Researcher: The target is an LprI family lysozyme inhibitor from Nostocales, possibly a single domain of it: MNVCTQLSYQNADQKLNQVYQQLLPKLEKSRRQKLIFAQQAWIKFRDTSCEFEKSRYEQGSIVATVYLTCLEKTTKQRTQQLQEYLKPDP

The starting antibody Fv is: VH: EVQLVESGAEVKKPGSSVKVSCKASGGNFGNYAYSWVRQAPGQGLEWMGGIILLDDKTNYAQKFQGRVTITADRSTSTVYMELSGLRSEDTAVYYCARSSSYYLFTHLDLWGRGTLVTVSS VL: QSVLTQPPSASGTPGQRVTISCSGSSSNIGSYGVYWYQQLPGTAPKLLIYRGIIRPSGVPDRFSGSKSGTSASLAISGLRSEDEADYYCATWDDSTNSTVFGGGTKLTVL

Computed backbone of the complex, before any changes:
């Protein structure tokens, strides 16, 4: 397994958690519950989507790299989505 | 350093209840999910239930529905698990665990040392 | 009964590679990343692998995880006597709306 690829995903995951922790307390309680449900659905989407990407390959090291890269990409995309909610309204 | 510290060991009679506490050190207590996991002597790990503190949402394993209640006190950074109608098979070590996955009861990255609850007559 | 099925025991000699399997279904391993916990004798469980393949800081790289379909595997290479422990797989299960553990595998290092 590629150590650099694992670290890249871990950094992306850490950033997502930071944004989530900044965002959630700023929301009213009913909106917090909706975000929690959305994150739960997003985790299932991420995990199954990355299994789909991984399924093109059967060889060891490439499989791990494809999976981690997919996790990183989807996590960065989700972070961007959540960051939009931190922006003040115009 | 973040730690989870469960309350001390207890000896209980059948039919009674036990309430175990789990005090978390460190910040962001209310942003996490917490689980209770038990282990009978010589047996495997068994998830009992958990609480997502951000919305006070609890989930209980079907085996414990109606007997277990998980609550929290944010002012003391403490999670509680109460188990009623105790039987001898409830003798176990009870662990609290924190989830880094704030919205599911997986990714249990921080565990308490556990507390023994003994149910005997 | 465990929702996730693990062999009750496994063994190896120092330096060997050993694998521990975990079988589930589409409602659990097929839908969510798998977590592995190590429980040394007399201690609390410790997170060993998360999302099927990622090691937390401080976990040696001789521990690795894999997942295919509804099954997952933990591999331990370069087996050491300190690896003698109970190992549990776990994940979320949609059908029971709960975290589920495997029954555990006692690893003996001969």
């Amino acid at each position: 397994m590629n150590v650099c690829t694992q670290l890249s995903y871990q950094n992306a995951d850490q950033k997502l958690n930071q944004v989530y922790q900044q965002l959630l307390p700023k929301l009213e309680k009913s909106r917090r519950q909706k975000l929690i449900f959305a994150q739960q659905a997003w985790i299932k989407f991420r995990d199954t989507s990355c299994e789909f990407e991984k399924s093109r390959y059967e060889q060891g090291s490439i499989v791990a790299t494809v999976y981690l890269t997919c996790l990183e990409k989807t996590t960065k995309q989700r972070t961007q989505q959540l960051q939009e909610y931190l922006k003040p309204d115009p | 350093e973040v730690q989870l510290v469960e309350s001390g060991a207890e000896v209980k009679k059948p039919g009674s209840s036990v309430k175990v506490s789990c005090k978390a050190s460190g910040g962001n207590f209310g942003n996490y999910a917490y689980s209770w996991v038990r282990q009978a002597p010589g047996q495997g790990l068994e998830w009992m239930g958990g609480i997502i503190l951000l919305d006070d949402k609890t989930n209980y394993a079907q085996k414990f529905q109606g007997r277990v209640t998980i609550t929290a006190d944010r002012s003391t950074s403490t999670v509680y698990m109460e188990l009623s109608g105790l039987r001898s098979e409830d003798t176990a070590v009870y662990y609290c665990a924190r989830s880094s996955s704030y919205y599911l009861f997986t990714h249990l990255d921080l565990w308490g040392r556990g507390t023994l609850v003994t149910v005997s007559s | 009964q465990s929702v996730l099925t693990q062999p009750p025991s496994a063994s190896g000699t120092p330096g060997q590679r050993v694998t521990i399997s975990c079988s589930g279904s589409s409602s659990n391993i097929g839908s969510y990343g798998v977590y592995w916990y190590q429980q040394l004798p007399g201690t609390a469980p410790k997170l060993l692998i998360y999302r099927g393949i990622i090691r937390p800081s401080g976990v040696p790289d001789r521990f690795s995880g894999s997942k295919s379909g509804t099954s997952a595997s933990l591999a331990i290479s370069g087996l050491r006597s300190e690896d003698e422990a109970d190992y549990y797989c776990a994940t979320w299960d949609d059908s029971t709306n709960s975290t589920v553990f495997g029954g555990g595998t006692k690893l003996t290092v001969l």

How does it sit?

Modeller: It lies across a helical surface. All structures and binding outcomes here are computed, not measured, and may be mistaken. Numbering runs sequentially along each chain. VH Tyr102, Tyr103 and Leu104 in CDR-H3 cover the target around Tyr20, Gln21 and Ile43, while CDR-H2 reaches Leu24, Ile36 and Phe37. VL meets the target's charged Lys44, Asp47 and Glu51, and its CDR-L2 rests against Tyr9, Tyr67 and Leu68. Each step is compared with the reference, the best design so far.

Researcher: Does VH L54Y improve or worsen binding?

Modeller: It improves predicted binding greatly and becomes the reference. In CDR-H2, the leucine touches target Tyr20 and Leu24. Tyrosine keeps Leu24 and reaches Arg32, which also gains a salt bridge with VH Asp55. The broad ring plausibly suits both leucine and arginine as neighbours.

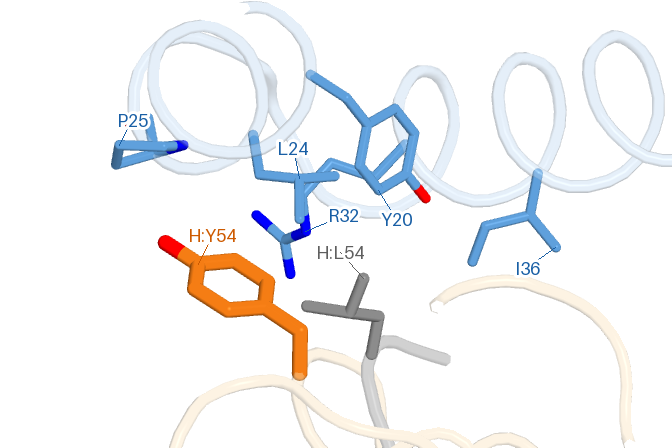
VH L54Y near target Tyr20, Leu24 and Arg32, with the old side chain gray, the new one orange and target residues blue. Only one of the repeated predictions is pictured each time, with dashes for its possible hydrogen bonds; the discussion ignores those that don't recur across predictions.

Researcher: Does VH S101M leave binding better or worse than the reference?

Modeller: Worse, in the prediction. This CDR-H3 serine only grazes target Ile43, whereas methionine reaches Leu24 and Ile36. Despite some gains elsewhere, VH Ile52, Asp55 and Lys57 lose contact with target Ile36, Arg32 and Phe37, respectively. The longer side chain may push CDR-H2 out of place.

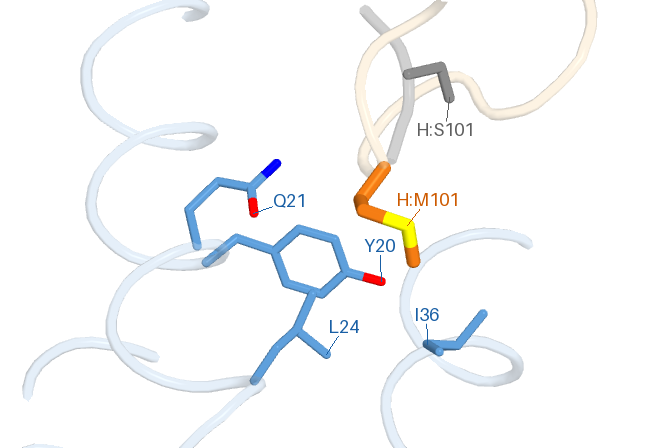
VH S101M near target Leu24 and Ile36, with the old binder laid onto the new pose.

Researcher: With VH S101D, is binding stronger or weaker?

Modeller: It is predicted to be stronger, so Asp101 joins the reference. The aspartate trades serine's faint touch on target Ile43 for no lasting contact. VL Arg51 gains a salt bridge to target Asp13, but the local contacts don't explain the improvement.

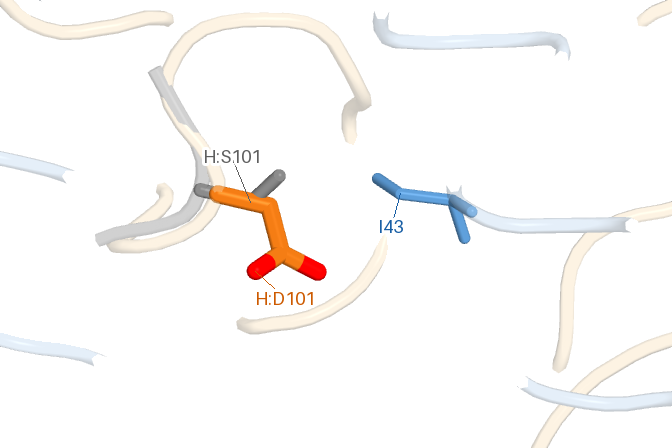
VH S101D beside target Ile43.

Researcher: What does VH N31P do to complex formation?

Modeller: It is predicted to leave it about the same, so the reference stands. In CDR-H1, asparagine hydrogen-bonds to target Gln21. Proline cannot, but still rests against it, suggesting that the bond is dispensable.

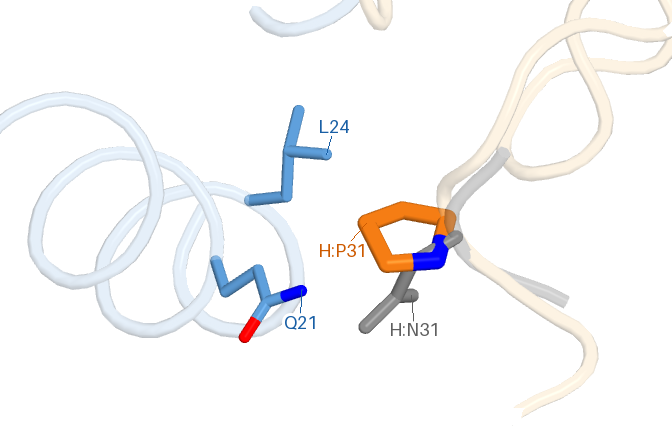
VH N31P near target Gln21 and Leu24.

Researcher: Is binding increased, decreased or unchanged by VH Y102A?

Modeller: Predicted binding is decreased. The tyrosine lies against target Asn17, Tyr20 and Gln21 and hydrogen-bonds to Gln21, while alanine just brushes Tyr20. Hydrogen bonds from VH Asn31 to Gln21 and from VH Tyr103 to target Gln39 also disappear, so the ring probably steadies its neighbours too. Tyr102 stays.

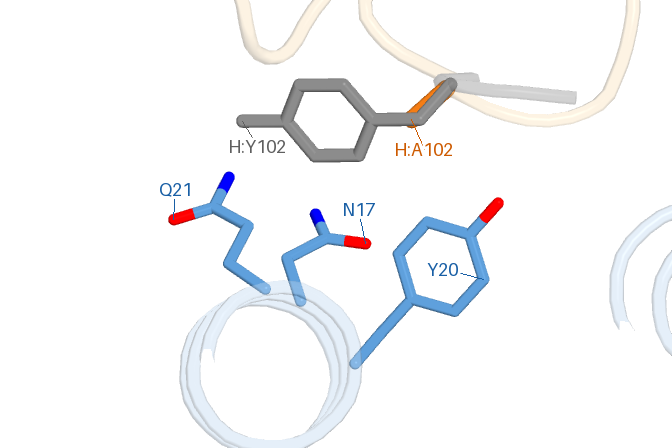
VH Y102A near target Asn17, Tyr20 and Gln21.

Researcher: How do VH Y54N and L104F, with VL S31M and G33R, alter the interaction?

Modeller: The predicted interaction is greatly diminished, and the variant cannot be placed reliably on the target. In the reference, VH Tyr54 meets target Leu24 and Arg32, and VH Leu104 meets Gln40 and Ile43. In CDR-L1, Ser31 skims target Lys44, Asp47 and Thr48, and the Gly33 backbone hydrogen-bonds to Asp47. Losing a ring and adding bulk could both hurt, but no substitution is isolated.

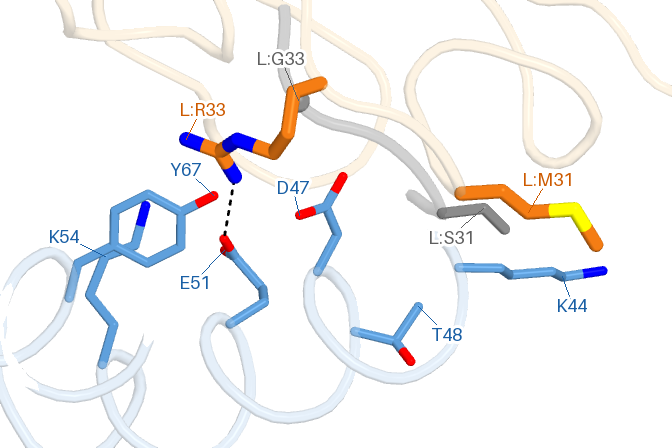
VL G33R and S31M near target Lys44, Asp47, Thr48 and Glu51.

Researcher: Does VL G33A help or hinder binding?

Modeller: Neither; it looks neutral in the model and is set aside. Alanine keeps glycine's hydrogen bond to target Asp47, which comes from the backbone, and there appears to be room for a methyl group.

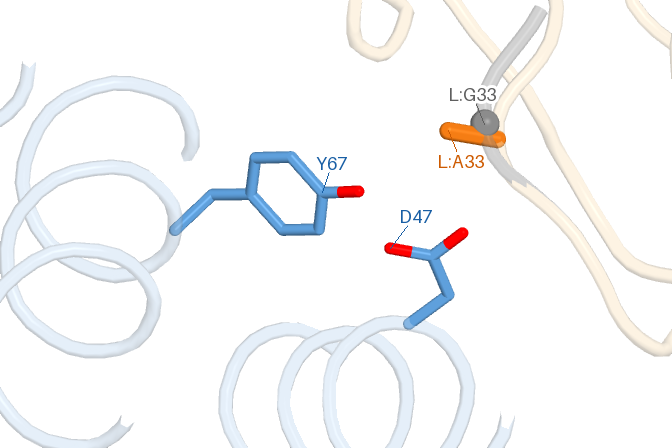
VL G33A near target Asp47 and Tyr67.

Researcher: Do VH N31P and K57L, with VL G33A and G52N, leave binding better or worse?

Modeller: Better, as predicted, and all four enter the reference. VH Pro31 and VL Ala33 behave as they do alone. In CDR-H2, Leu57 takes over lysine's contact with target Phe37, a natural partner for a nonpolar side chain. In CDR-L2, Asn52 hydrogen-bonds to target Glu51 and Tyr67, where glycine has no regular partner. Some contacts go, including the salt bridge from VL Arg51 to target Asp13. K57L and G52N are the likelier contributors, since the others are neutral singly, but neither is tested alone.

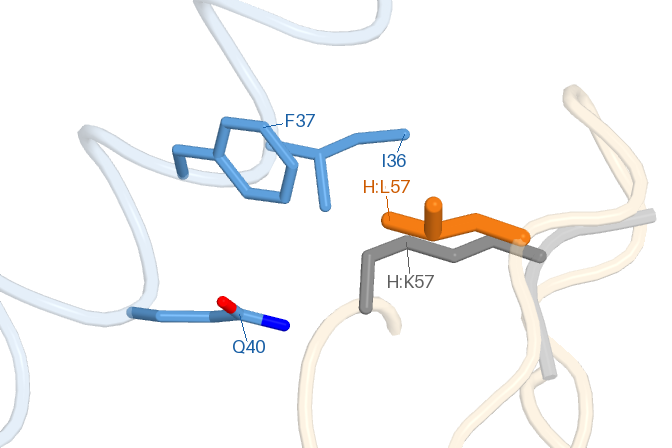
VH K57L near target Ile36, Phe37 and Gln40.

Researcher: Stronger or weaker with VH S100G?

Modeller: Neither; predicted binding is about equal, and serine stays. Both residues make only glancing contact with target Asn17 from CDR-H3, so the hydroxyl seems to add little.

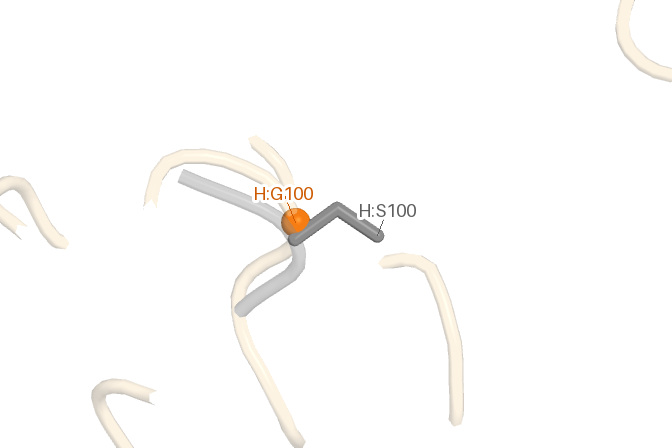
VH S100G, with no target residue close enough to draw.

Researcher: What happens to complex formation with VH D55N, S100T and Y103M, plus VL I54W?

Modeller: It is predicted to be strongly disfavoured, with no dependable bound arrangement. In the reference, VH Asp55 forms a salt bridge with target Arg32, which neutral asparagine cannot. VH Tyr103 hydrogen-bonds to target Gln39 and lies against Tyr20 and Ile43, and methionine lacks its ring and hydroxyl. VL Ile54 nestles among target Gln6, Tyr9 and Leu68, where tryptophan may be too large. VH Ser100 is peripheral. The loss cannot be assigned to any one substitution.

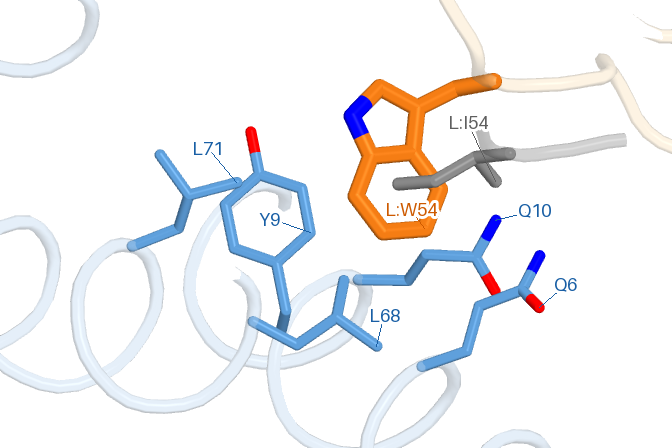
VL I54W near target Gln6, Tyr9 and Leu68.

Researcher: How would you classify the effect of VH L108I on binding?

Modeller: Essentially unchanged in the prediction. Neither isomer at this CDR-H3 position stays in touch with the target, and the reference keeps leucine.

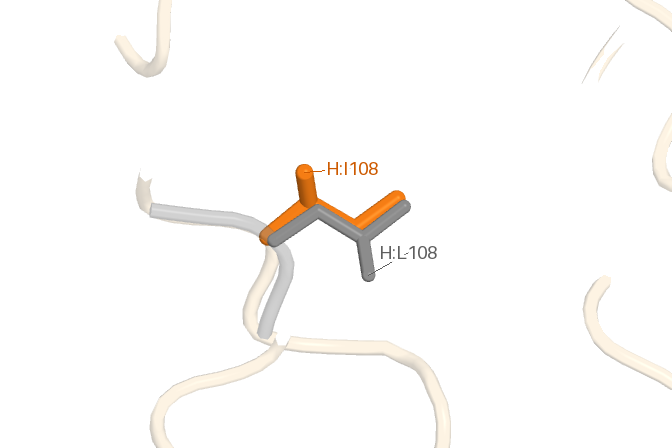
VH L108I, with no target residue close enough to draw.

Researcher: How does VH H107L alter the interaction?

Modeller: It leaves the modelled interaction much as it is and is not kept. Neither residue engages the target from this part of CDR-H3. A backbone hydrogen bond from VL Arg55 to target Gln6 returns, without evident benefit.

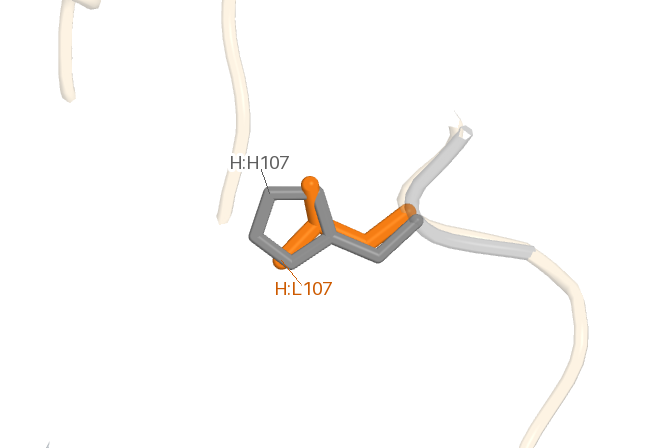
VH H107L, with no target residue close enough to draw.

Researcher: Do VH I52V and Y54L, with VL S31D and Y50E, improve or worsen binding?

Modeller: They worsen predicted binding greatly. In CDR-H2, shortening Ile52 to valine loosens its contact with target Ile36. Tyr54 now spans target Leu24 and Pro25, and leucine keeps only Leu24. VH Asp55 loses its salt bridge to target Arg32 and its hydrogen bond to Gln33. In the VL framework, glutamate loses Tyr50's hydrogen bond to target Gln10. VL Asp31 gains a salt bridge with target Lys44, but that does not rescue the variant. The result fits the earlier preference for VH Tyr54, though the other substitutions may contribute.

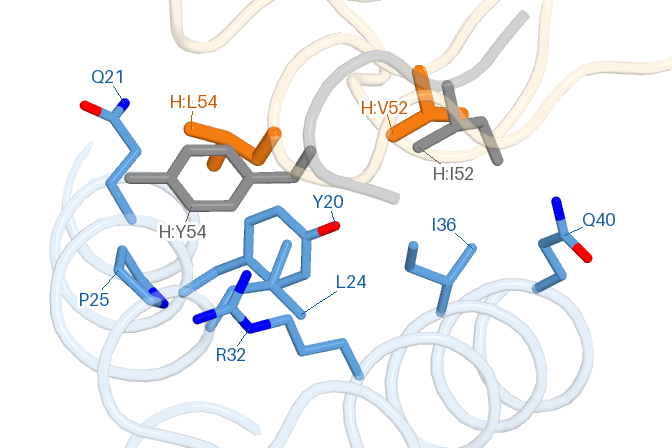
VH Y54L and I52V near target Tyr20, Leu24, Pro25, Arg32 and Ile36.

Researcher: Is binding better or worse with VH T106S?

Modeller: Neither; computed binding looks about equal, so threonine stays. This CDR-H3 position has no persistent target contact with either residue, although VH Leu104 regains its touch on target Gln40.

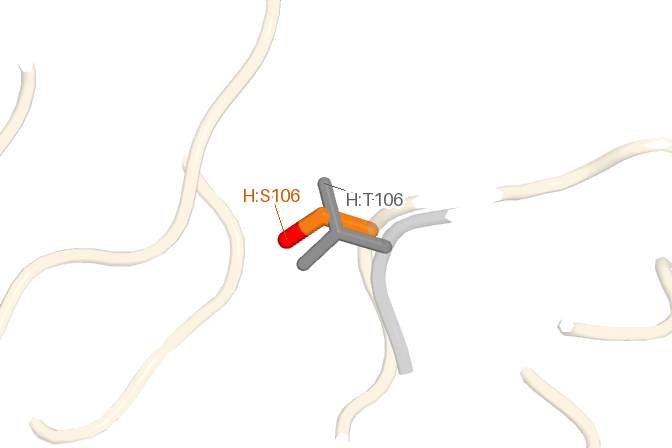
VH T106S, with no target residue close enough to draw.

Researcher: Stronger or weaker with VH L57F and Y102N, plus VL A33I and I53W?

Modeller: It is predicted to be much weaker, and no trustworthy complex emerges. Removing the VH Tyr102 ring echoes the loss with alanine. The other substitutions enlarge residues already against the target: VH Leu57 at Phe37, VL Ala33 at Asp47, and VL Ile53 at Ala64, Tyr67 and Leu68. Crowding is plausible, but the effects cannot be separated.

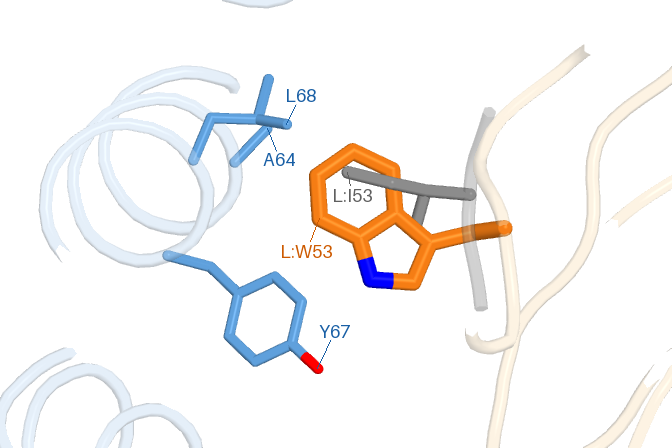
VL I53W near target Ala64, Tyr67 and Leu68.

Researcher: Which design is best overall?

Modeller: The one carrying VH N31P, L54Y, K57L and S101D with VL G33A and G52N. It is predicted to bind far better than the start, with a confidently modelled interface: VH: EVQLVESGAEVKKPGSSVKVSCKASGGNFGPYAYSWVRQAPGQGLEWMGGIILYDDLTNYAQKFQGRVTITADRSTSTVYMELSGLRSEDTAVYYCARSSDYYLFTHLDLWGRGTLVTVSS VL: QSVLTQPPSASGTPGQRVTISCSGSSSNIGSYAVYWYQQLPGTAPKLLIYRNIIRPSGVPDRFSGSKSGTSASLAISGLRSEDEADYYCATWDDSTNSTVFGGGTKLTVL

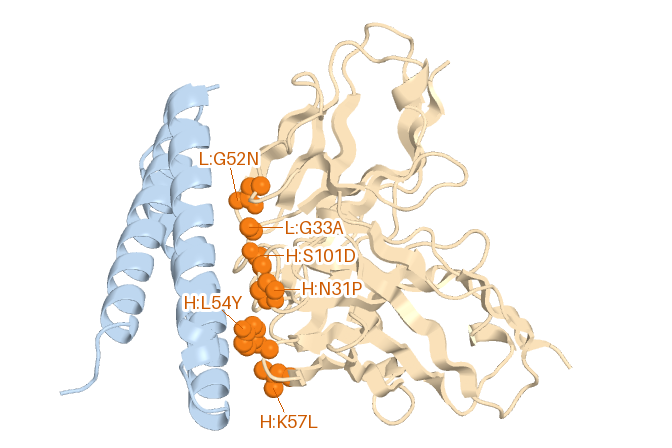
The whole final complex, with the target pale blue, the binder pale orange and side chains that differ from the start as orange spheres.

Researcher: What does this target want from a binder?

Modeller: The predictions favour tyrosines at VH 54, over target Leu24 and Pro25, and at VH 102, over Asn17, Tyr20 and Gln21. They prefer aspartate at VH 101 to serine, and serine to methionine. These are the choices supported by single substitutions.

Less directly, they favour keeping VH Tyr103 at target Gln39, acidic VH Asp55 at Arg32, and VL Tyr50 at Gln10. Medium aliphatic side chains appear to suit the nonpolar patches: VH Ile52 at target Ile36, VH Leu57 at Phe37, VH Leu104 at Ile43, and VL Ile53 and Ile54 around Leu68. VL Asn52 supplies hydrogen bonds to target Glu51 and Tyr67, and glycine or alanine at VL 33 preserves the backbone bond to Asp47.

The substitutions tried at VH 100 and 106 to 108 offer little. The predictions argue against removing the interface tyrosines and, more tentatively, against adding bulk where the binder already fits closely.